Engineer: The surface this binder covers on CD209 antigen-like protein E, from Clupeoidei, is a spread of loops, strands and short helical stretches, with aromatic side chains among polar and charged ones. The binder is a 63-residue minibinder.

Target: MDLLATLNDSTKCGCRVCPEGWIHHRGKCYLFPSSKKNWEQSRDHCITLGGHLAIVNDKQEQDFLVAKSNQVSHWIGLNDLAVEGQWRWVDSSSLSDTKAVFWFDRSHLNGIDEPDNWKKEDPSGENCGCISFTGDWHDNSCKIMKKFVCETLATY

Starting design: SEARRRFMARLVPQVLSVLKNPEPGDEESPRHIIRVLSKLKPVLKEDAAIIEEMIELARAKLQ

Predicted starting complex, target first:
Amino acid sequence: MDLLATLNDSTKCGCRVCPEGWIHHRGKCYLFPSSKKNWEQSRDHCITLGGHLAIVNDKQEQDFLVAKSNQVSHWIGLNDLAVEGQWRWVDSSSLSDTKAVFWFDRSHLNGIDEPDNWKKEDPSGENCGCISFTGDWHDNSCKIMKKFVCETLATY
Amino acid sequence: SEARRRFMARLVPQVLSVLKNPEPGDEESPRHIIRVLSKLKPVLKEDAAIIEEMIELARAKLQ
Repeated sequence: MDLLATLNDSTKCGCRVCPEGWIHHRGKCYLFPSSKKNWEQSRDHCITLGGHLAIVNDKQEQDFLVAKSNQVSHWIGLNDLAVEGQWRWVDSSSLSDTKAVFWFDRSHLNGIDEPDNWKKEDPSGENCGCISFTGDWHDNSCKIMKKFVCETLATY
Repeated sequence: SEARRRFMARLVPQVLSVLKNPEPGDEESPRHIIRVLSKLKPVLKEDAAIIEEMIELARAKLQ
């Protein structure tokens, strides 16, 4: 395979492209590896592939990830590992700075929303976010082995 | 309440869909369902019997 010819072909079309095996959606590229890893292993794996755990910026991106997850829970780049209760993306941006939030919402049931404070099950807490079969985000123990989704920017 | 019934009407099919056609060897999906439902059971006391039945279905997938 001629890597230079491959790169030339993508730049000649003037369109943004993704690495082989990645799925293009609205200027970003996503990879859904078949393996299961805990959250930190998933984060590190995405980095070795030239990306990061997915950062969800809007509803269109959320809906795409939900559809591609095929009802199987997947780690995303959401965590409160640095400061408990302060959720951030893997690029250190605060969840409060994004206007699109998709926690599993039980507010109309007068109940507990995700993320909850269920720290007694895992002494380190439930500090990592995933996309769930509910179509929403849930917090889980970062030690749980799950599928995950990597993201990178599509390039010319 | 009506909100509770709507929530359960959405949730039940989602759970059953996951459990009906699991990927071979997928133990995380049933476990995740159990975690979600276990957190809901004390909040949705009127639906506890249905929630417990779904938990048992998920547990059966782990055997």

Analyst: Every structure and outcome here is computed, not measured. The binder's helix 1 lies along the target's Q71, F133 and T134, while helix 2 runs from the target's K146 across F133 to F104 and R106. Each variant is compared with the baseline, the best design so far.

Engineer: How would you categorise L11→K?

Analyst: As strongly affinity-reducing, by prediction. The binder's L11, in helix 1, only grazes the target's F133 and T134, yet with lysine the complex cannot be modelled confidently. A charge may be hard to accommodate beside that aromatic surface.

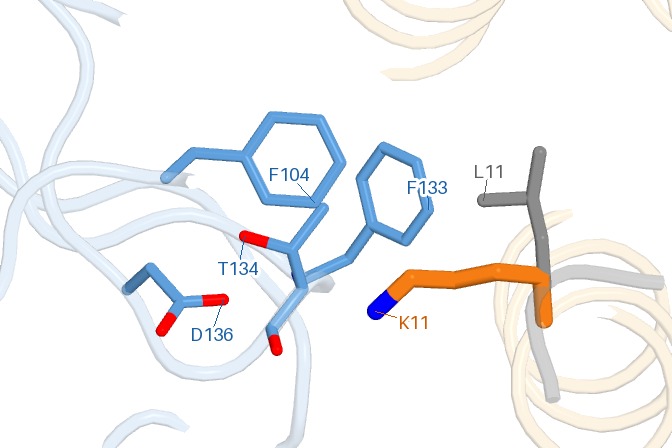
L11→K near target F104, F133, T134 and D136, with the old side chain gray, the new one orange and target residues blue. In every panel, a dashed line is a polar contact in that particular model; the discussion ignores those that don't recur across predictions.

Engineer: What happens to binding with V36→A/K39→R?

Analyst: It is predicted to get much weaker, with no reliable pose. In helix 2, V36 rests against the target's F104, F133 and H138, while K39 lies on W118 and pairs with E126 and D139. Alanine could leave a cavity and arginine could fit poorly, but their effects can't be separated.

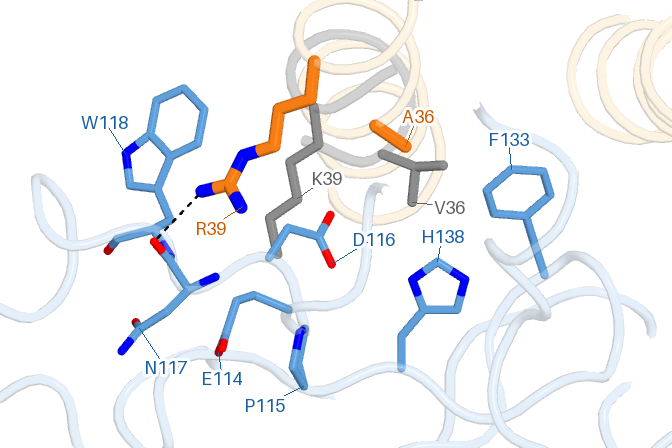
V36→A/K39→R near target D116, W118, F133 and H138.

Engineer: I'm planning to introduce I33→V. What should I expect?

Analyst: Predicted binding increases, and this becomes the baseline. Both side chains touch the target's F133 from helix 2, and the binder's V18 loses its contact with Q71. The contacts don't explain the gain, though the smaller valine may let the helix seat more comfortably.

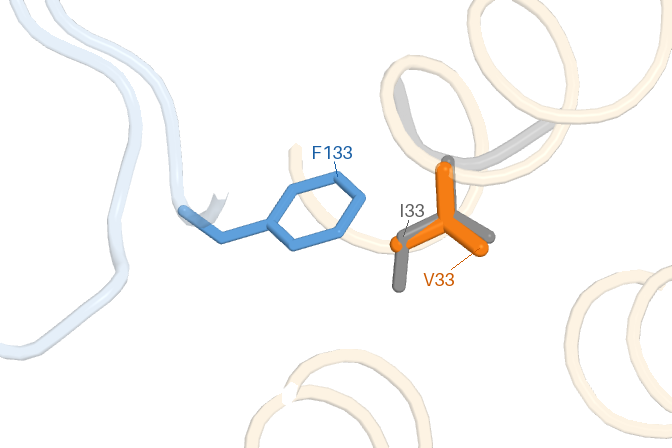
I33→V beside target F133.

Engineer: Is V18→E/H32→R worth synthesizing for tighter binding?

Analyst: No, it is expected to bind far worse, and no dependable pose emerges. V18 in helix 1 covers the target's F133. H32 in helix 2 touches S73, S132, F133 and H138 and hydrogen-bonds to S132 and N140. Either a carboxylate against F133 or a long cation near the target's K146 could be responsible.

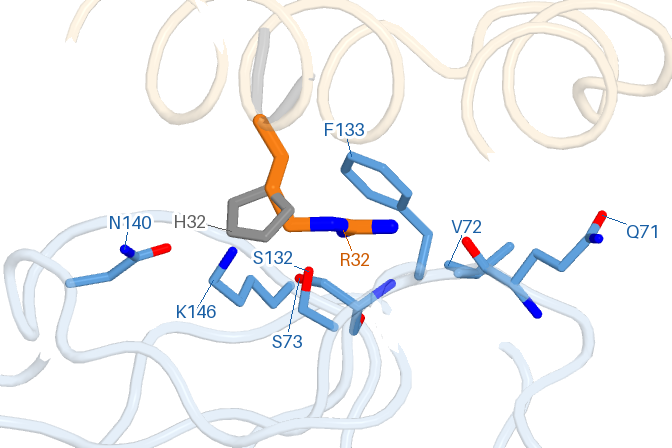
H32→R, with the variant laid onto the earlier design's pose, near target S73, S132, F133, N140 and K146.

Engineer: I only have budget for variants that improve binding. Does P22→M qualify?

Analyst: It doesn't; predicted binding is flat, so the baseline stands. Neither residue makes lasting contact with the target from this loop, which probably explains the indifference. The binder's Q14 stops packing against T134 at no evident cost.

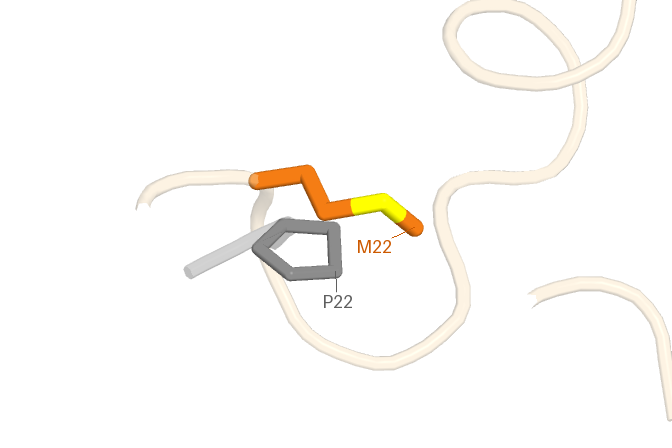
P22→M, with no target residue close enough to be drawn.

Engineer: Which category does V43→E fall into?

Analyst: Affinity-neutral in the prediction, so it isn't kept. At the end of helix 2, valine touches the target's L109 and G111. Glutamate instead lies against R106 and forms a salt bridge with it, while the binder's V18 regains Q71. This looks like an even trade of nonpolar contact for charge pairing.

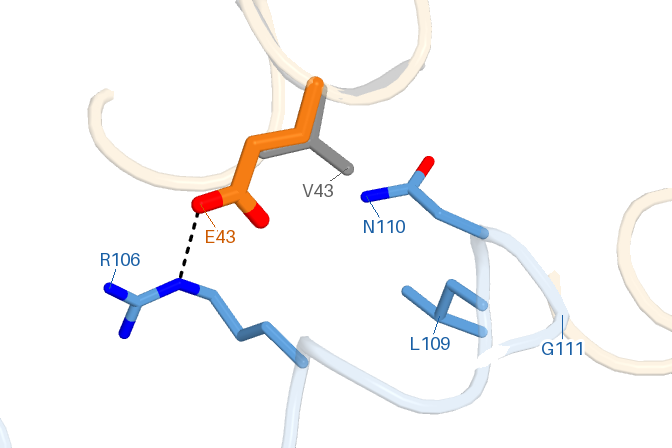
V43→E near target R106, L109 and G111.

Engineer: What happens if we go with E28→D?

Analyst: Modelled binding gets weaker. E28, early in helix 2, both pairs with the target's K146 and packs against it and I144. Aspartate keeps the salt bridge but loses the packing, and the binder's H32 loses its hydrogen bond to N140, although V18 regains Q71. Glutamate's extra length seems to matter.

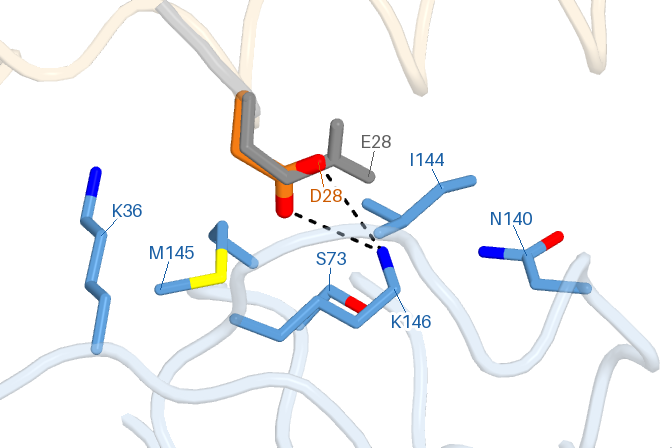
E28→D near target N140, I144 and K146.

Engineer: Suppose I introduce H32→E. How does binding respond?

Analyst: It is predicted to increase, giving a new baseline that also carries V33. Glutamate keeps histidine's contacts with the target's S73, S132 and F133, including the S132 hydrogen bond. It gives up H138 and N140 but gains a salt bridge to K146, and the binder's V18 touches Q71 again. Negative charge plausibly suits a site near that lysine.

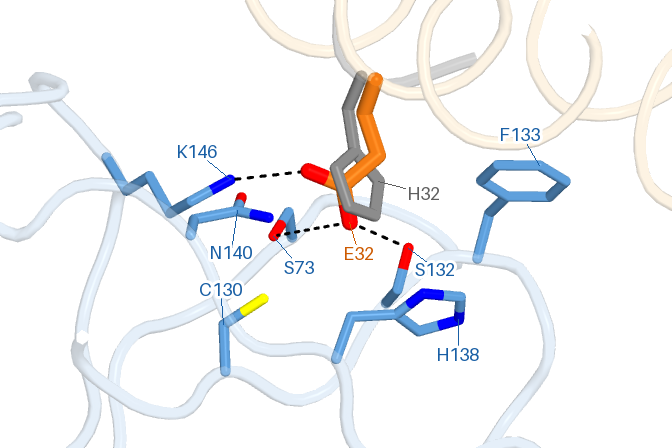
H32→E among target S73, S132, F133, H138, N140 and K146.

Engineer: Would V18→H be worth making?

Analyst: No, it is predicted to bind much worse. Valine sits against the target's Q71 and F133. Histidine still touches F133 and hydrogen-bonds to the Q71 backbone, but the binder's E28 loses its packing on K146, and V43 loses G111. The larger, polar ring may shift the whole binder.

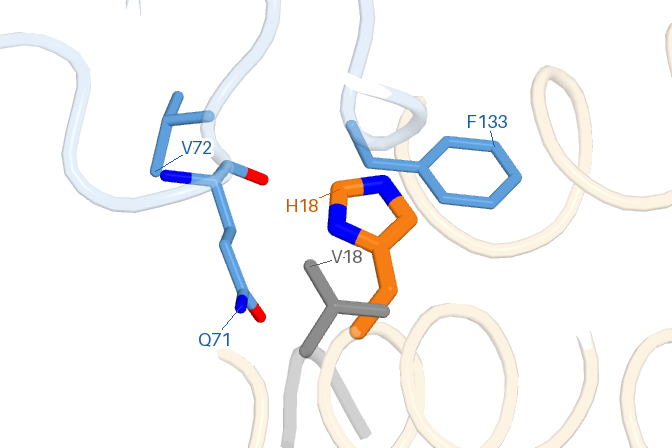
V18→H near target Q71, V72 and F133.

Engineer: Does S29→N earn a place in the budget?

Analyst: It doesn't; predicted binding falls sharply. Serine in helix 2 just brushes the target's V72. Asparagine presses against V72 and hydrogen-bonds to the S73 backbone, but at the helix's other end V43 loses L109 and G111. Extra bulk may tilt the helix, so new local contacts can come at a distant cost.

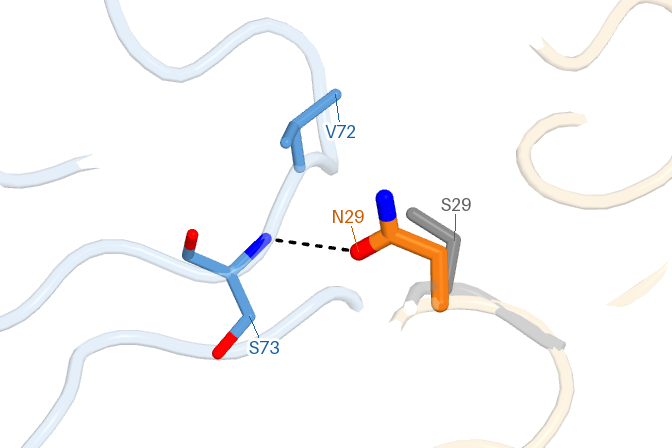
S29→N beside target V72 and S73.

Engineer: How would you classify R10→K/E28→A?

Analyst: As strongly affinity-reducing in the model. In the baseline, R10 in helix 1 pairs with the target's D136 and hydrogen-bonds to the T134 backbone; lysine holds neither. Alanine at 28 gives up K146 and only skims K36. The binder's K39 also loses E114 and D116. With several charge pairs gone, neither substitution can take the blame alone.

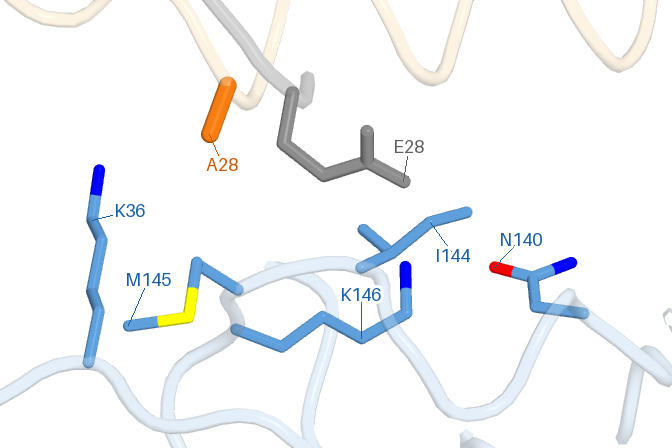
E28→A near target K36, I144 and K146.

Engineer: What does E23→D/E32→F do to binding?

Analyst: It is expected to get much weaker. The loop residue at 23 loses only a faint contact with the target's K147. Phenylalanine at 32 packs against C130, S132, F133, H138 and N140, and the binder's R35 gains a hydrogen bond to the D139 backbone. However, the S132 hydrogen bond and K146 salt bridge from 32 disappear. That loss is the likelier cause, though it isn't isolated.

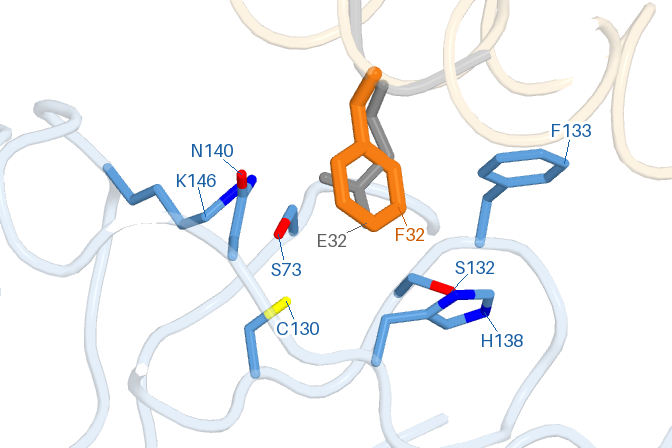
E32→F among target C130, S132, F133, H138, N140 and K146.

Engineer: I'm considering V18→I/E28→Y. What happens?

Analyst: Predicted binding decreases steeply, and the binder has no convincing placement. Isoleucine adds bulk where V18 meets the target's Q71 and F133, while tyrosine removes the charge that pairs E28 with K146. Either or both could be at fault.

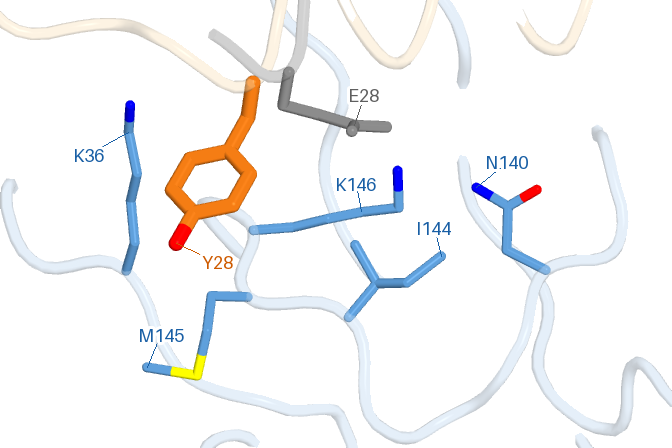
E28→Y near target K36, I144 and K146.

Engineer: Is R35→K worth synthesizing?

Analyst: No, the prediction is weaker binding. Arginine in helix 2 pairs with the target's E121, despite lying near the like-charged K146. Lysine switches to E126 and hydrogen-bonds to N140. Meanwhile the binder's Q14 loses F133, V18 loses Q71 and K39 loses E114. Keeping the charge doesn't appear to preserve the fit.

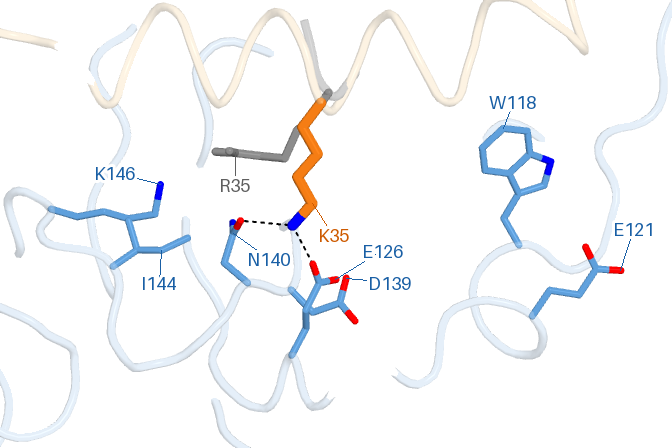
R35→K near target E121, E126, N140 and K146.

Engineer: Does E32→N qualify as an improvement?

Analyst: It doesn't; computed binding goes down. Asparagine retains the hydrogen bond to the target's S132 but loses the K146 salt bridge and the packing around S73 and F133. The binder's V36 also comes away from F104. That hydrogen bond alone seems insufficient.

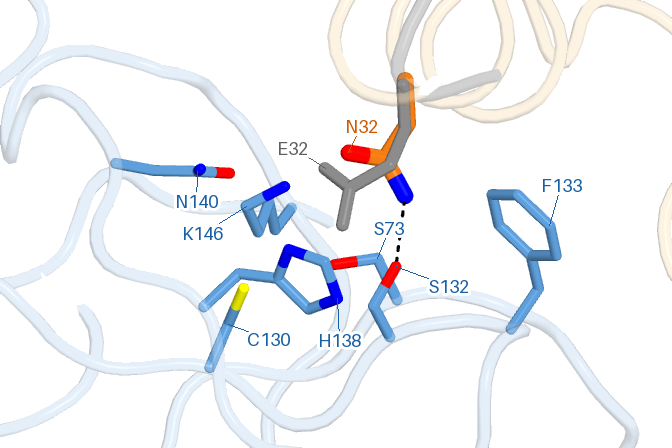
E32→N near target S73, S132, F133 and K146.

Engineer: What category fits Q14→I/V18→I?

Analyst: Affinity-reducing, as predicted. Q14 in helix 1 touches the target's F133 and T134 and hydrogen-bonds to the T134 backbone, which an isoleucine side chain cannot do. Both isoleucines contact Q71 and F133, but the binder's S17 loses its hydrogen bond to Q71, and V36 loses F104. The nonpolar contact apparently fails to compensate.

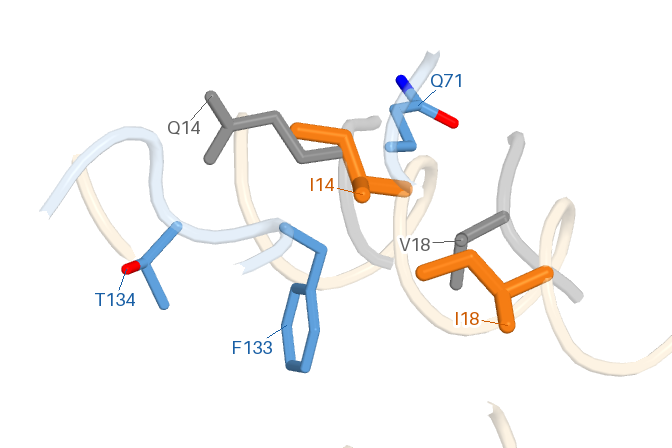
Q14→I/V18→I near target Q71, F133 and T134.

Engineer: What happens if we choose L11→Y?

Analyst: Modelled binding gets far weaker. Tyrosine reaches the target's F104 and T134, making firmer contact than leucine, but the binder's Q14 loses its hydrogen bond to the T134 backbone. Taken with the lysine variant, this suggests the position tolerates long, polar-tipped side chains poorly.

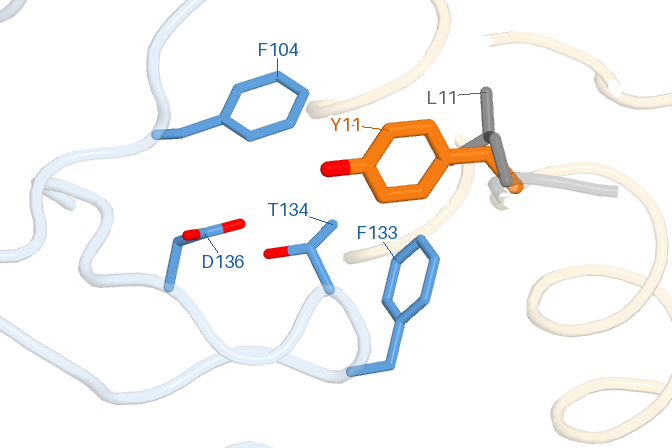
L11→Y near target F104, F133 and T134.

Engineer: I'm planning Q14→I by itself. What happens to binding?

Analyst: It is predicted to decrease. Isoleucine keeps the target's F133 but loses both the packing and the hydrogen bond at T134, and the binder's K39 loses E114 and D116. So this substitution is costly even without V18→I, probably because glutamine's amide helps position helix 1.

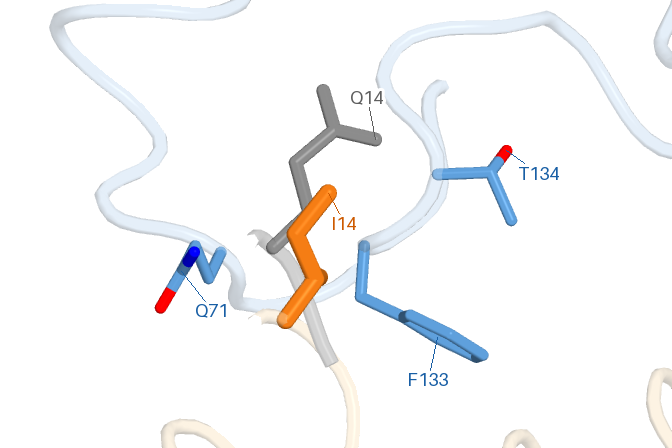
Q14→I near target Q71, F133 and T134.

Engineer: Is E32→D/V43→E worth making for tighter binding?

Analyst: Yes, predicted binding improves, and both substitutions are kept. Aspartate holds the target's S132 and F133 but lets go of S73 and K146, so that salt bridge from 32 is evidently dispensable. E43 exchanges L109 and G111 for a salt bridge to R106, and the binder's Q14 gains a backbone hydrogen bond to Q71. V43→E was neutral on an earlier baseline and E32→D never appears alone, so the credit belongs to the pair.

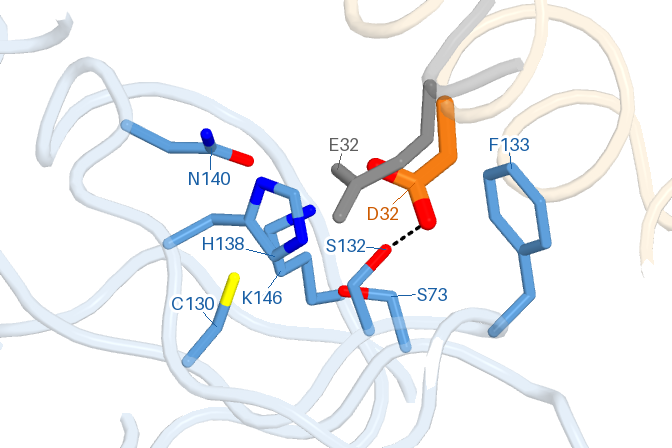
E32→D near target S73, S132, F133 and K146.

Engineer: Which design comes out best overall?

Analyst: That last variant, which is H32→D/I33→V/V43→E relative to the start. It is predicted to bind far better than the starting design, with a confidently modelled interface.

Final design: SEARRRFMARLVPQVLSVLKNPEPGDEESPRDVIRVLSKLKPELKEDAAIIEEMIELARAKLQ

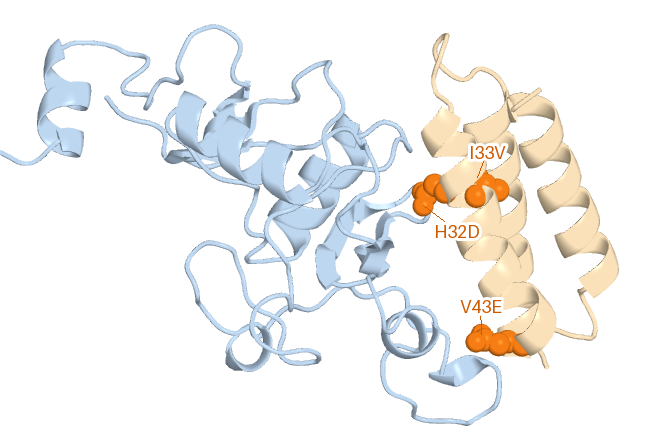
The whole final complex, with the target pale blue, the binder pale orange and the side chains that differ from the start as orange spheres.

Engineer: So what does this target want from a binder?

Analyst: The predictions favor compact nonpolar side chains around the target's F133, supplied by the binder's V15, V18, V33 and V36, with leucine kept at 11. The binder's F7, L40 and L44 cover the neighbouring patch of F104 and L109, though none of those three is varied.

Around that core, they favor polar groups with the right reach: glutamine at 14 for the target's T134 backbone, glutamate at 28 for K146, and an acidic residue at 32 that hydrogen-bonds to S132. The best design also retains R10, R35 and K39, the last lying on the target's W118 and pairing with E126. Its glutamate at 43 pairs with R106, but shows a gain only alongside D32.

They disfavor lysine or tyrosine at 11, histidine at 18, isoleucine at 14, and asparagine at 29 or 32. Even the conservative E28→D and R35→K fare worse. Above all, avoid judging a substitution by its own new contacts, because several that add contacts locally lose others elsewhere and are predicted to bind much more weakly.